Interviewer: The starting design is a nanobody against gamma-L-glutamyl-butirosin B gamma-glutamyl cyclotransferase from Roseimaritima.

Target: MNAEWFFVYGTLKCGQCREMCWPATPLQVQTGFVRGSLIDLVDYPGLLPGEDWVRGEIWQIAAPQVTETLRVLDAIEGYQVAGGSDNLYDRRRVEVYRAMEDRQPTVTAYTYWYVAPHPHSATLVPRSPQRDYLEWPTGETS

Nanobody, numbered sequentially: DVQLVESGGGLVQPGGSLRLSCAASESISRMRMVAWYRQGPGEQRELVAVIFRSGYTKYADSVKGRFTISRDNAKNMVYLLMSNLRPEDTAVYYCNRNEKAPWGQGTQVTVSS

A model of the two together, with the target as the first chain:
């Protein structure tokens, strides 16, 4: 019986515009950190390889709901197994840390890596002087 | 710049139907999503329905079972078919590719007996 974790860092997070699109209620939602970099595509972010900390959320999905959750999130993120250069994101596993100070990751999760071309309007998310991590949305709290 | 132009609004009686159209100046097949929003008098703009690049759709609870979003990639059109309309559906309806992109003029829907 294997629940699965999903690391989300953009529009699917709690309080963000596509949170309502999850097909199942998670068993739990927690803060998590992954190694990478973050590109701001204005309408949504993209996770890229890199050495910074990216702050997001890990959502635990119960085993009976995992297949449907994968199908729905793949559809939202524009990922197909045979999609090649047509994919917007690529689904992969990532090691997730509960705190940036931890020496070992806590869980392995599915996440969506941005793989489409970078539009000219895209910007790398800068490190804040007040924080040791990258996060989207940038700069503002509502 | 992608332009999305709304049309098809009008005056309709309660229980009636109306189809809104969203015409795009560029290919919609490459957009991550297109969505319909609405704003009633004195209200905040709210999401009504979204269709993703894959064809996956999601609806606000208030319109589930009554509204259908669809797209026609060949015509570069996104549609909102509204059935069983109610007075509370009265609003200006907008289509957009997200909440942060520039808004069009919208199309007025008025449901009144």
């Amino acid at each position: 019986m294997n629940a699965e974790w999903f690391f989300v860092y953009g529009t699917l997070k709690c309080g963000q515009c596509r949170e309502m699109c999850w097909p199942a209620t998670p068993l739990q939602v927690q803060t998590g950190f992954v190694r990478g970099s973050l590109i701001d595509l204005v309408d949504y972010p993209g996770l890229l390889p890199g050495e910074d900390w990216v702050r997001g959320e890990i959502w635990q999905i119960a085993a009976p709901q995992v297949t449907e959750t994968l199908r729905v999130l793949d559809a939202i993120e524009g990922y197909q197994v045979a999609g090649g250069s047509d994919n917007l994101y690529d689904r992969r596993r990532v090691e997730v840390y509960r705190a940036m100070e931890d020496r070992q990751p806590t869980v392995t999760a599915y996440t969506y890596w941005y793989v489409a071309p970078h539009p000219h309007s895209a910007t790398l998310v800068p490190r804040s002087p007040q924080r040791d991590y990258l996060e989207w949305p940038t700069g503002e709290t509502s | 710049d992608v332009q999305l132009v709304e049309s098809g609004g009008g005056l309709v009686q309660p229980g009636g139907s109306l189809r809104l159209s969203c015409a795009a100046s560029e290919s919609i097949s490459r957009m991550r999503m297109v969505a319909w929003y609405r704003q009633g008098p004195g209200e905040q703009r709210e999401l009504v329905a979204v269709i993703f690049r894959s064809g996956y759709t999601k609806y606000a609870d208030s319109v589930k079972g009554r509204f259908t979003i669809s797209r026609d990639n060949a015509k570069n059109m996104v549609y909102l078919l509204m059935s069983n309309l109610r007075p509370e559906d009265t609003a200006v309806y907008y289509c957009n590719r997200n909440e942060k992109a520039p808004w069009g003029q919208g199309t007025q829907v008025t449901v009144s007996s």

How does it sit?

Designer: Every structure here, and every gain or loss in binding, is computed rather than measured. In the binder's CDR1, Arg32 hydrogen-bonds to target Thr11 and forms a salt bridge with target Glu77, while Met33 rests on target Arg18. CDR2 covers the target's helical residues Met20, Cys21, Val72, Ala75 and Ile76. In CDR3, Arg97 and Asn98 hold target Asp43, and Glu99 pairs with target Arg18.

Interviewer: Sum up what M33A+Y56I+K100F does to binding.

Designer: A large predicted decline, with no reliable pose. Binder Tyr56 normally covers target Val72, Ala75 and Ile76, and Met33 meets target Arg18. Shrinking both plausibly costs packing, though the edit to the peripheral binder Lys100 may contribute.

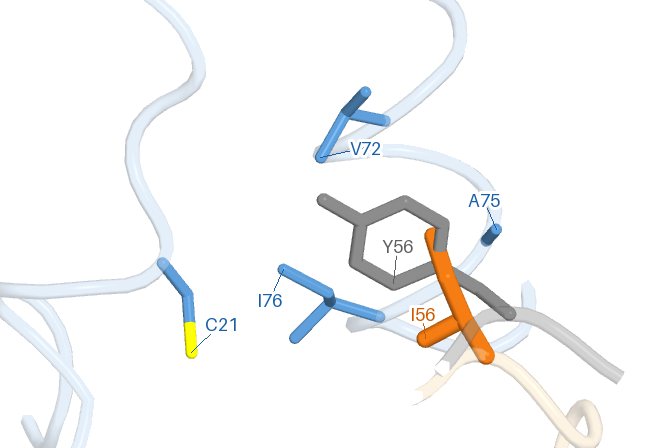
Y56I beside target Val72, Ala75 and Ile76, with the old side chain gray, the new one orange and target residues blue. Dashes in these pictures mark polar contacts in a single prediction; the text goes by what most predictions agree on, which may be fewer bonds.

Interviewer: Does M33D+S54I+K58V help or harm?

Designer: It helps predicted binding and becomes the best design so far. Binder Asp33 forms a salt bridge with target Arg18, which loses its bridge to binder Glu99 but gains contact with binder Val50. Binder Ile54 gives up a hydrogen bond to target Ala75, and Val58 keeps target Cys21 but leaves Met20. The new charge pair is the likeliest benefit, although it isn't isolated.

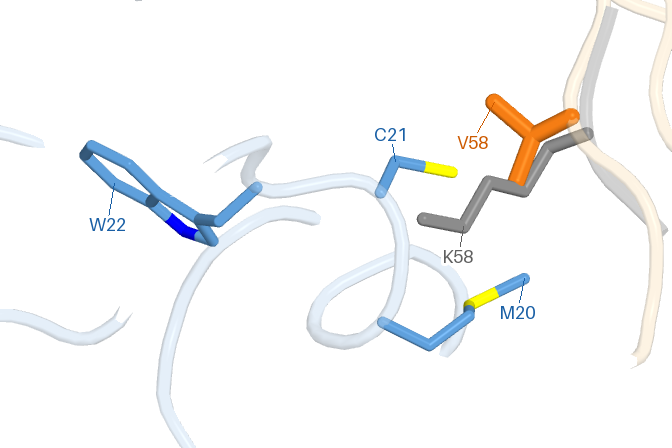
K58V beside target Met20, Cys21 and Trp22.

Interviewer: Imagine adding I54L+V58A+N98K to that design. How does affinity compare?

Designer: It is predicted to be lower. Binder Leu54 additionally reaches target Gly78 and Gln80, and Ala58 touches target Met20 as well as Cys21. Binder Lys98 trades asparagine's hydrogen bonds to target Asp43 for a salt bridge. Those bonds may be worth more than the added contacts.

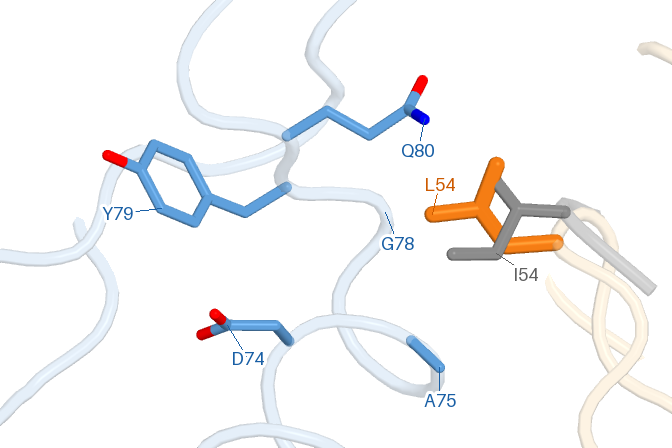
I54L beside target Ala75, Gly78 and Gln80.

Interviewer: Does V50E+R53E+I54V make the binder stick better?

Designer: No, modelled binding is far worse, and the placement is uncertain. The edits change binder residues touching target Arg18, Asp86 and Ala75, respectively. Glutamate may be costly to bury at position 50, and repelled by target Asp86 at position 53.

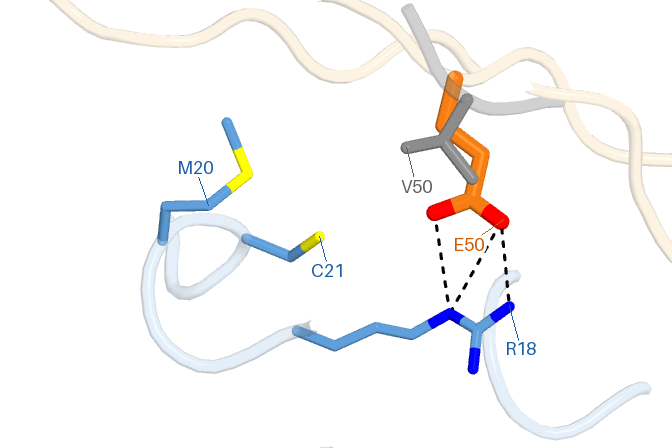
V50E beside target Arg18, Met20 and Cys21.

Interviewer: In brief, what follows from D33R+A35N+N98S?

Designer: A steep predicted drop. Target Arg18 loses its salt bridge to binder position 33 and its hydrogen bond to binder Tyr37. The binder's Arg33 and Asn35 find no lasting partner, while Ser98 still bonds to target Asp43. That suggests repulsion between the two arginines.

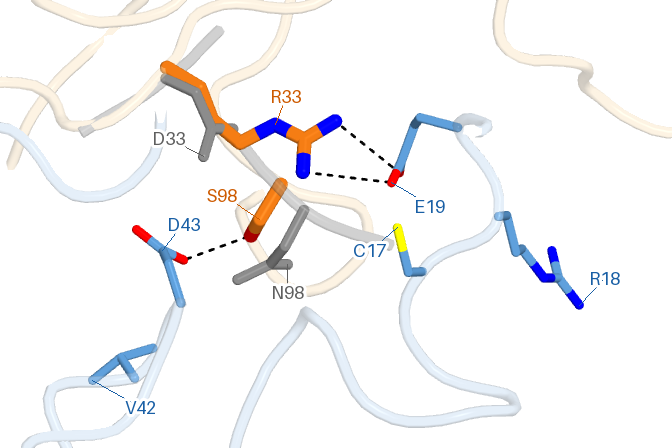
N98S and D33R with target Arg18 and Asp43.

Interviewer: Is R32P+I54G+E99S a help or a hindrance?

Designer: A severe hindrance in the prediction, leaving no dependable pose. Proline cannot reproduce binder Arg32's bonds to target Thr11 and Glu77, or its packing against target Tyr44 and Leu88. The other edits trim side chains touching target Ala75 and Cys17, so the cause may be shared.

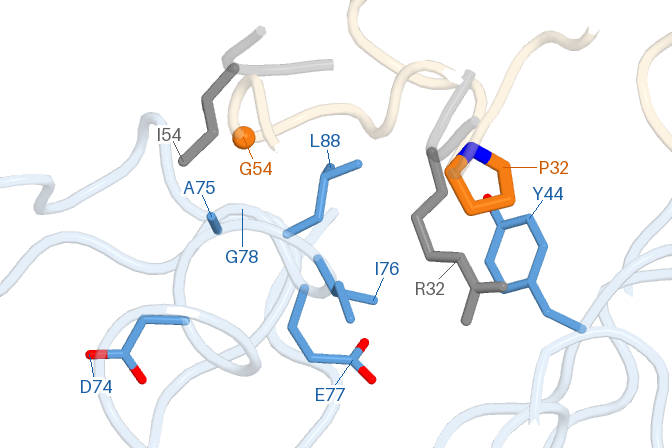
R32P and I54G with target Tyr44, Ala75, Glu77 and Leu88.

Interviewer: Suppose the only edits are D33L+I54S+K100R. Where does affinity go?

Designer: Down, as modelled. Binder Ser54 regains its hydrogen bond to target Ala75, and Arg100 bonds to the backbone of target Val42. But binder Leu33 merely leans on target Arg18, and the missing salt bridge probably outweighs those gains.

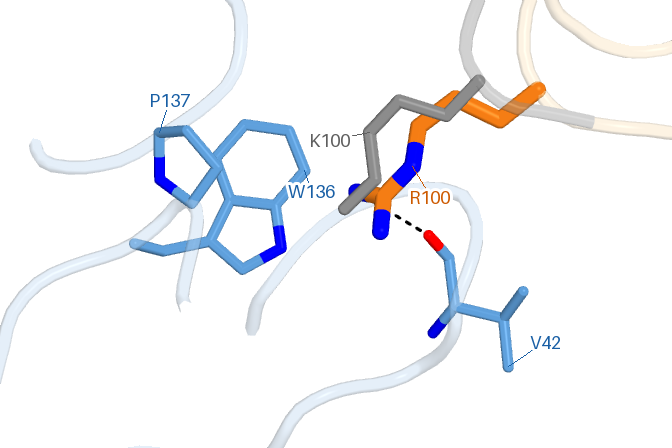
K100R beside target Val42, Trp136 and Pro137.

Interviewer: Would D33M+V58N+N98D tighten binding?

Designer: No, it is expected to weaken greatly, and no clear pose emerges. The binder loses its acid for target Arg18, puts a polar group by target Cys21, and brings a negative charge toward target Asp43. Any of these could hurt.

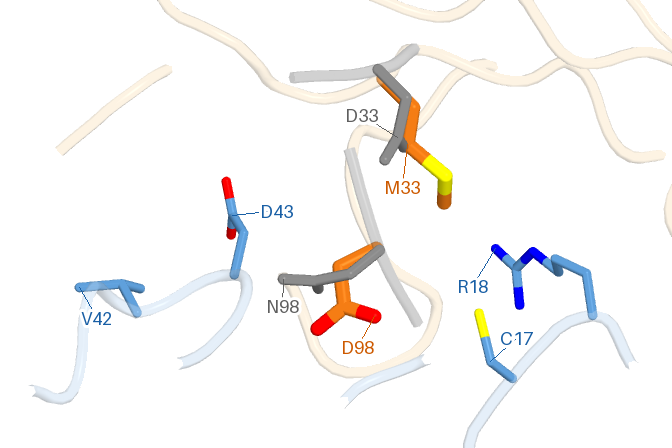
N98D and D33M with target Arg18 and Asp43.

Interviewer: Give a short verdict on I54S+V58F+R97N.

Designer: A predicted improvement, carried forward as the best design so far. Binder Phe58 spans target Met20 and Cys21, where valine reaches only Cys21, and aromatic rings generally suit such sulfur-containing side chains. Binder Ser54 bonds to the backbone of target Ala75 again, and Asn97 replaces a salt bridge to target Asp43 with a hydrogen bond. This round cannot separate their contributions.

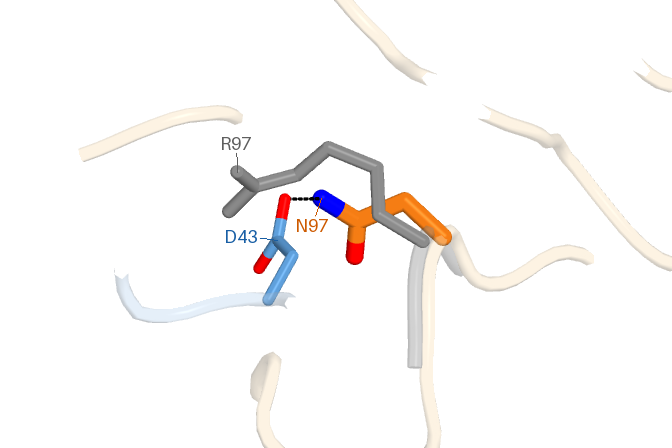
R97N beside target Asp43.

Interviewer: From there, does D33P+A35N+F58A help or harm?

Designer: It harms predicted binding badly, with no trustworthy placement. The binder gives up both the acid facing target Arg18 and the ring over target Met20 and Cys21. Proline may also distort CDR1.

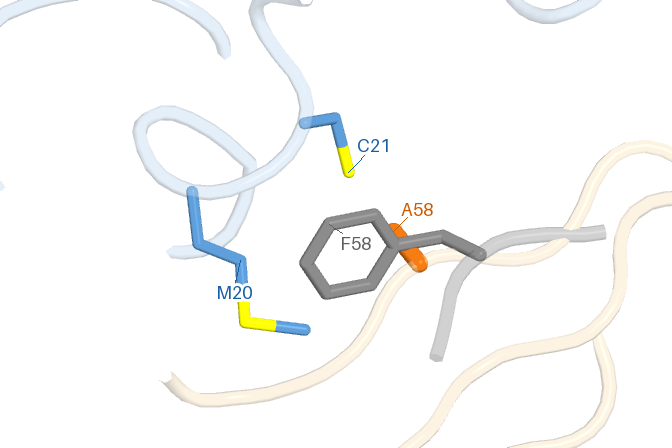
F58A beside target Met20 and Cys21.

Interviewer: Picture a version with Y56H+F58M+E99D. How does it compare?

Designer: Its computed affinity is much lower. Binder His56 keeps target Ala75 but loses Val72 and Ile76, and Met58 loses target Met20. Binder Asp99 still touches target Cys17, so thinner hydrophobic coverage seems the likelier cause.

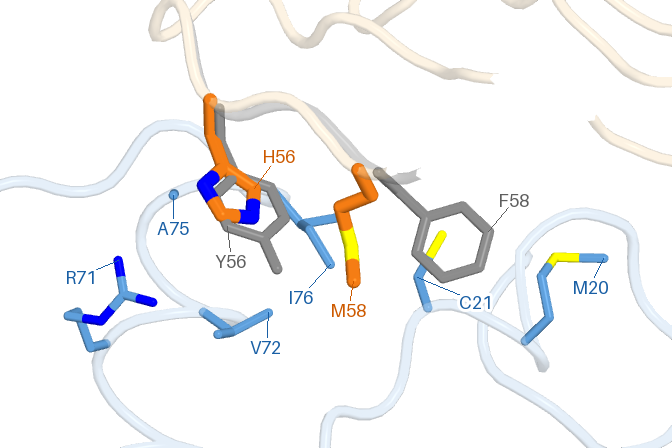
Y56H and F58M with target Met20, Cys21, Val72, Ala75 and Ile76.

Interviewer: Does R30Y+V50Y+F52L improve the grip?

Designer: No, it is predicted to be far weaker, without a settled pose. Tyrosine at binder position 50 may crowd target Arg18, and Leu52 removes the ring against target Ile76. Binder Arg30 only grazes target Tyr44, so its contacts explain little.

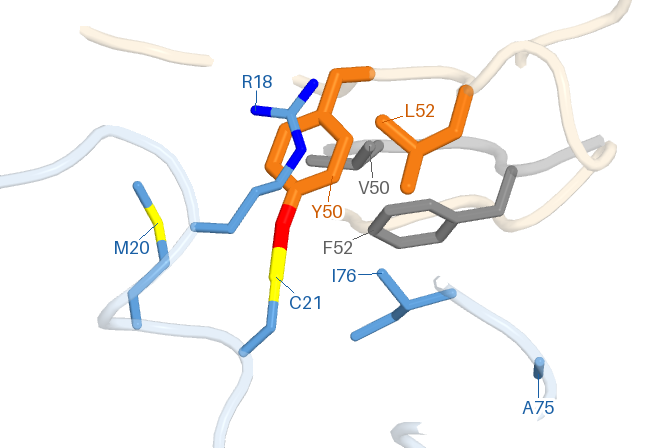
F52L and V50Y with target Arg18, Cys21 and Ile76.

Interviewer: What does V50T+R53S+N98S do?

Designer: It sharply lowers expected binding. The binder's Thr50 and Ser53 hold no stable contact, and Ser98 loses the hydrogen bond to target Asp43. Binder Arg32 and Tyr37 also lose their bonds to target Thr11 and Arg18, suggesting a shifted interface that new contacts elsewhere don't rescue.

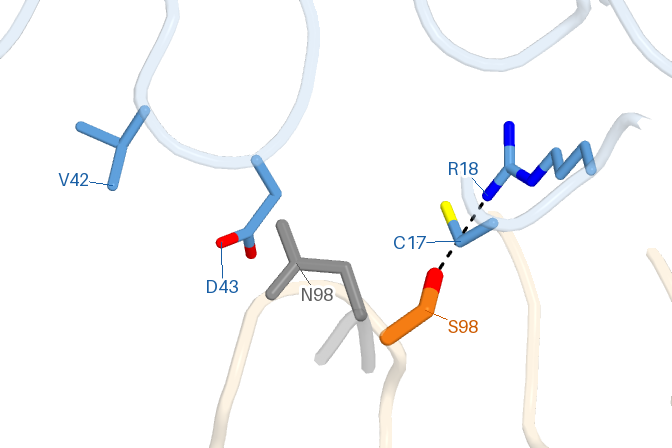
N98S beside target Arg18 and Asp43.

Interviewer: Plainly, is V50F+R53T+S54N good or bad for binding?

Designer: Very bad, by the prediction. With no credible pose, I can only infer that phenylalanine is too bulky where binder Val50 meets target Arg18, or that Asn54 disturbs the backbone bond to target Ala75.

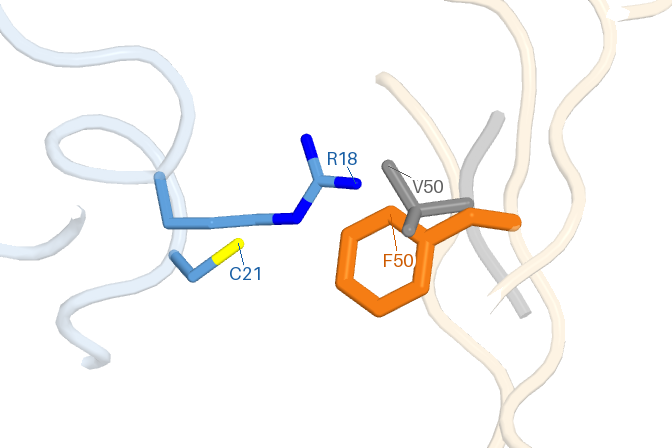
V50F beside target Arg18 and Cys21.

Interviewer: What would affinity be with D33H+F52L+Y56W?

Designer: Far lower, as computed, and the pose is unresolved. Histidine cannot supply binder Asp33's negative charge for target Arg18, and resizing both rings on target Ile76 may spoil their fit.

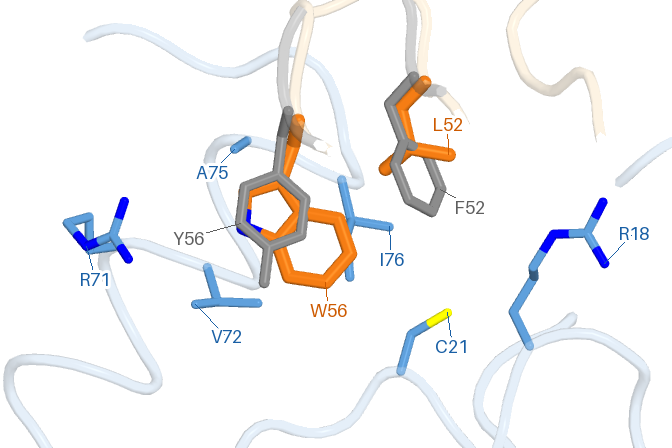
Y56W and F52L, laid onto the earlier design's pose, with target Val72, Ala75 and Ile76.

Interviewer: Does D33L+F52Y+Y56V make it hold better?

Designer: No, predicted binding is much worse, again with no reliable placement. The binder's partner charge for target Arg18 goes, Tyr52 adds a hydroxyl near hydrophobic target Ile76, and Val56 is probably too short to cover that helix.

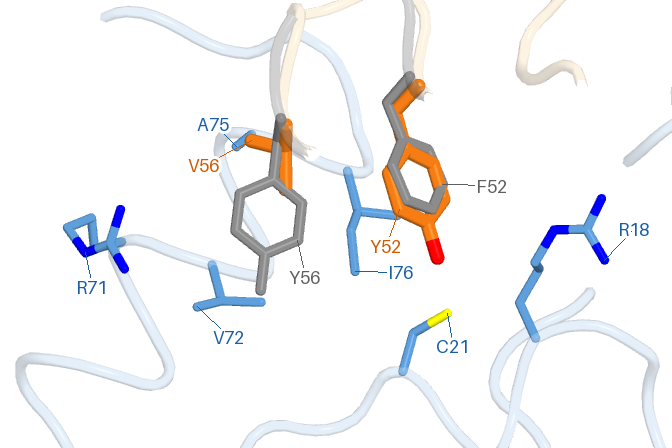
Y56V and F52Y, laid onto the earlier design's pose, with target Val72, Ala75 and Ile76.

Interviewer: Which design comes out best overall?

Designer: The one carrying M33D+K58F+R97N relative to the start, with binder Ser54 restored. It is predicted to bind far better than the starting design, with a confidently modelled interface.

Its sequence: DVQLVESGGGLVQPGGSLRLSCAASESISRMRDVAWYRQGPGEQRELVAVIFRSGYTFYADSVKGRFTISRDNAKNMVYLLMSNLRPEDTAVYYCNNNEKAPWGQGTQVTVSS

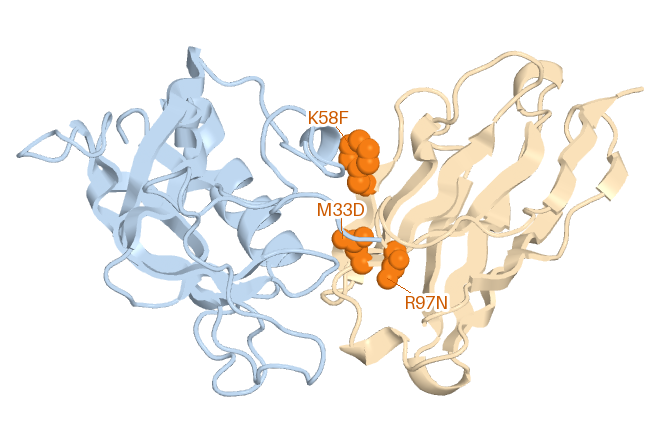
The final complex, target pale blue and binder pale orange, with side chains that differ from the start as orange spheres.

Interviewer: What does this target want from a binder?

Designer: The predictions favor surrounding target Arg18 with an acid at binder position 33, a hydrogen bond from Tyr37 and a compact Val50. They favor the binder's aromatic Phe52, Tyr56 and Phe58 over the target's hydrophobic helical surface, with Ser54 bonding to its backbone, although isoleucine is tolerated there. On the polar side, binder Arg32 holds target Thr11 and Glu77, and binder Asn97 and Asn98 hydrogen-bond to target Asp43.

They disfavor removing the acid at binder position 33, putting bulky or polar groups at 50, replacing Arg32 or Asn98, and resizing the aromatic rings. Because every round combines edits, each of these preferences remains an inference.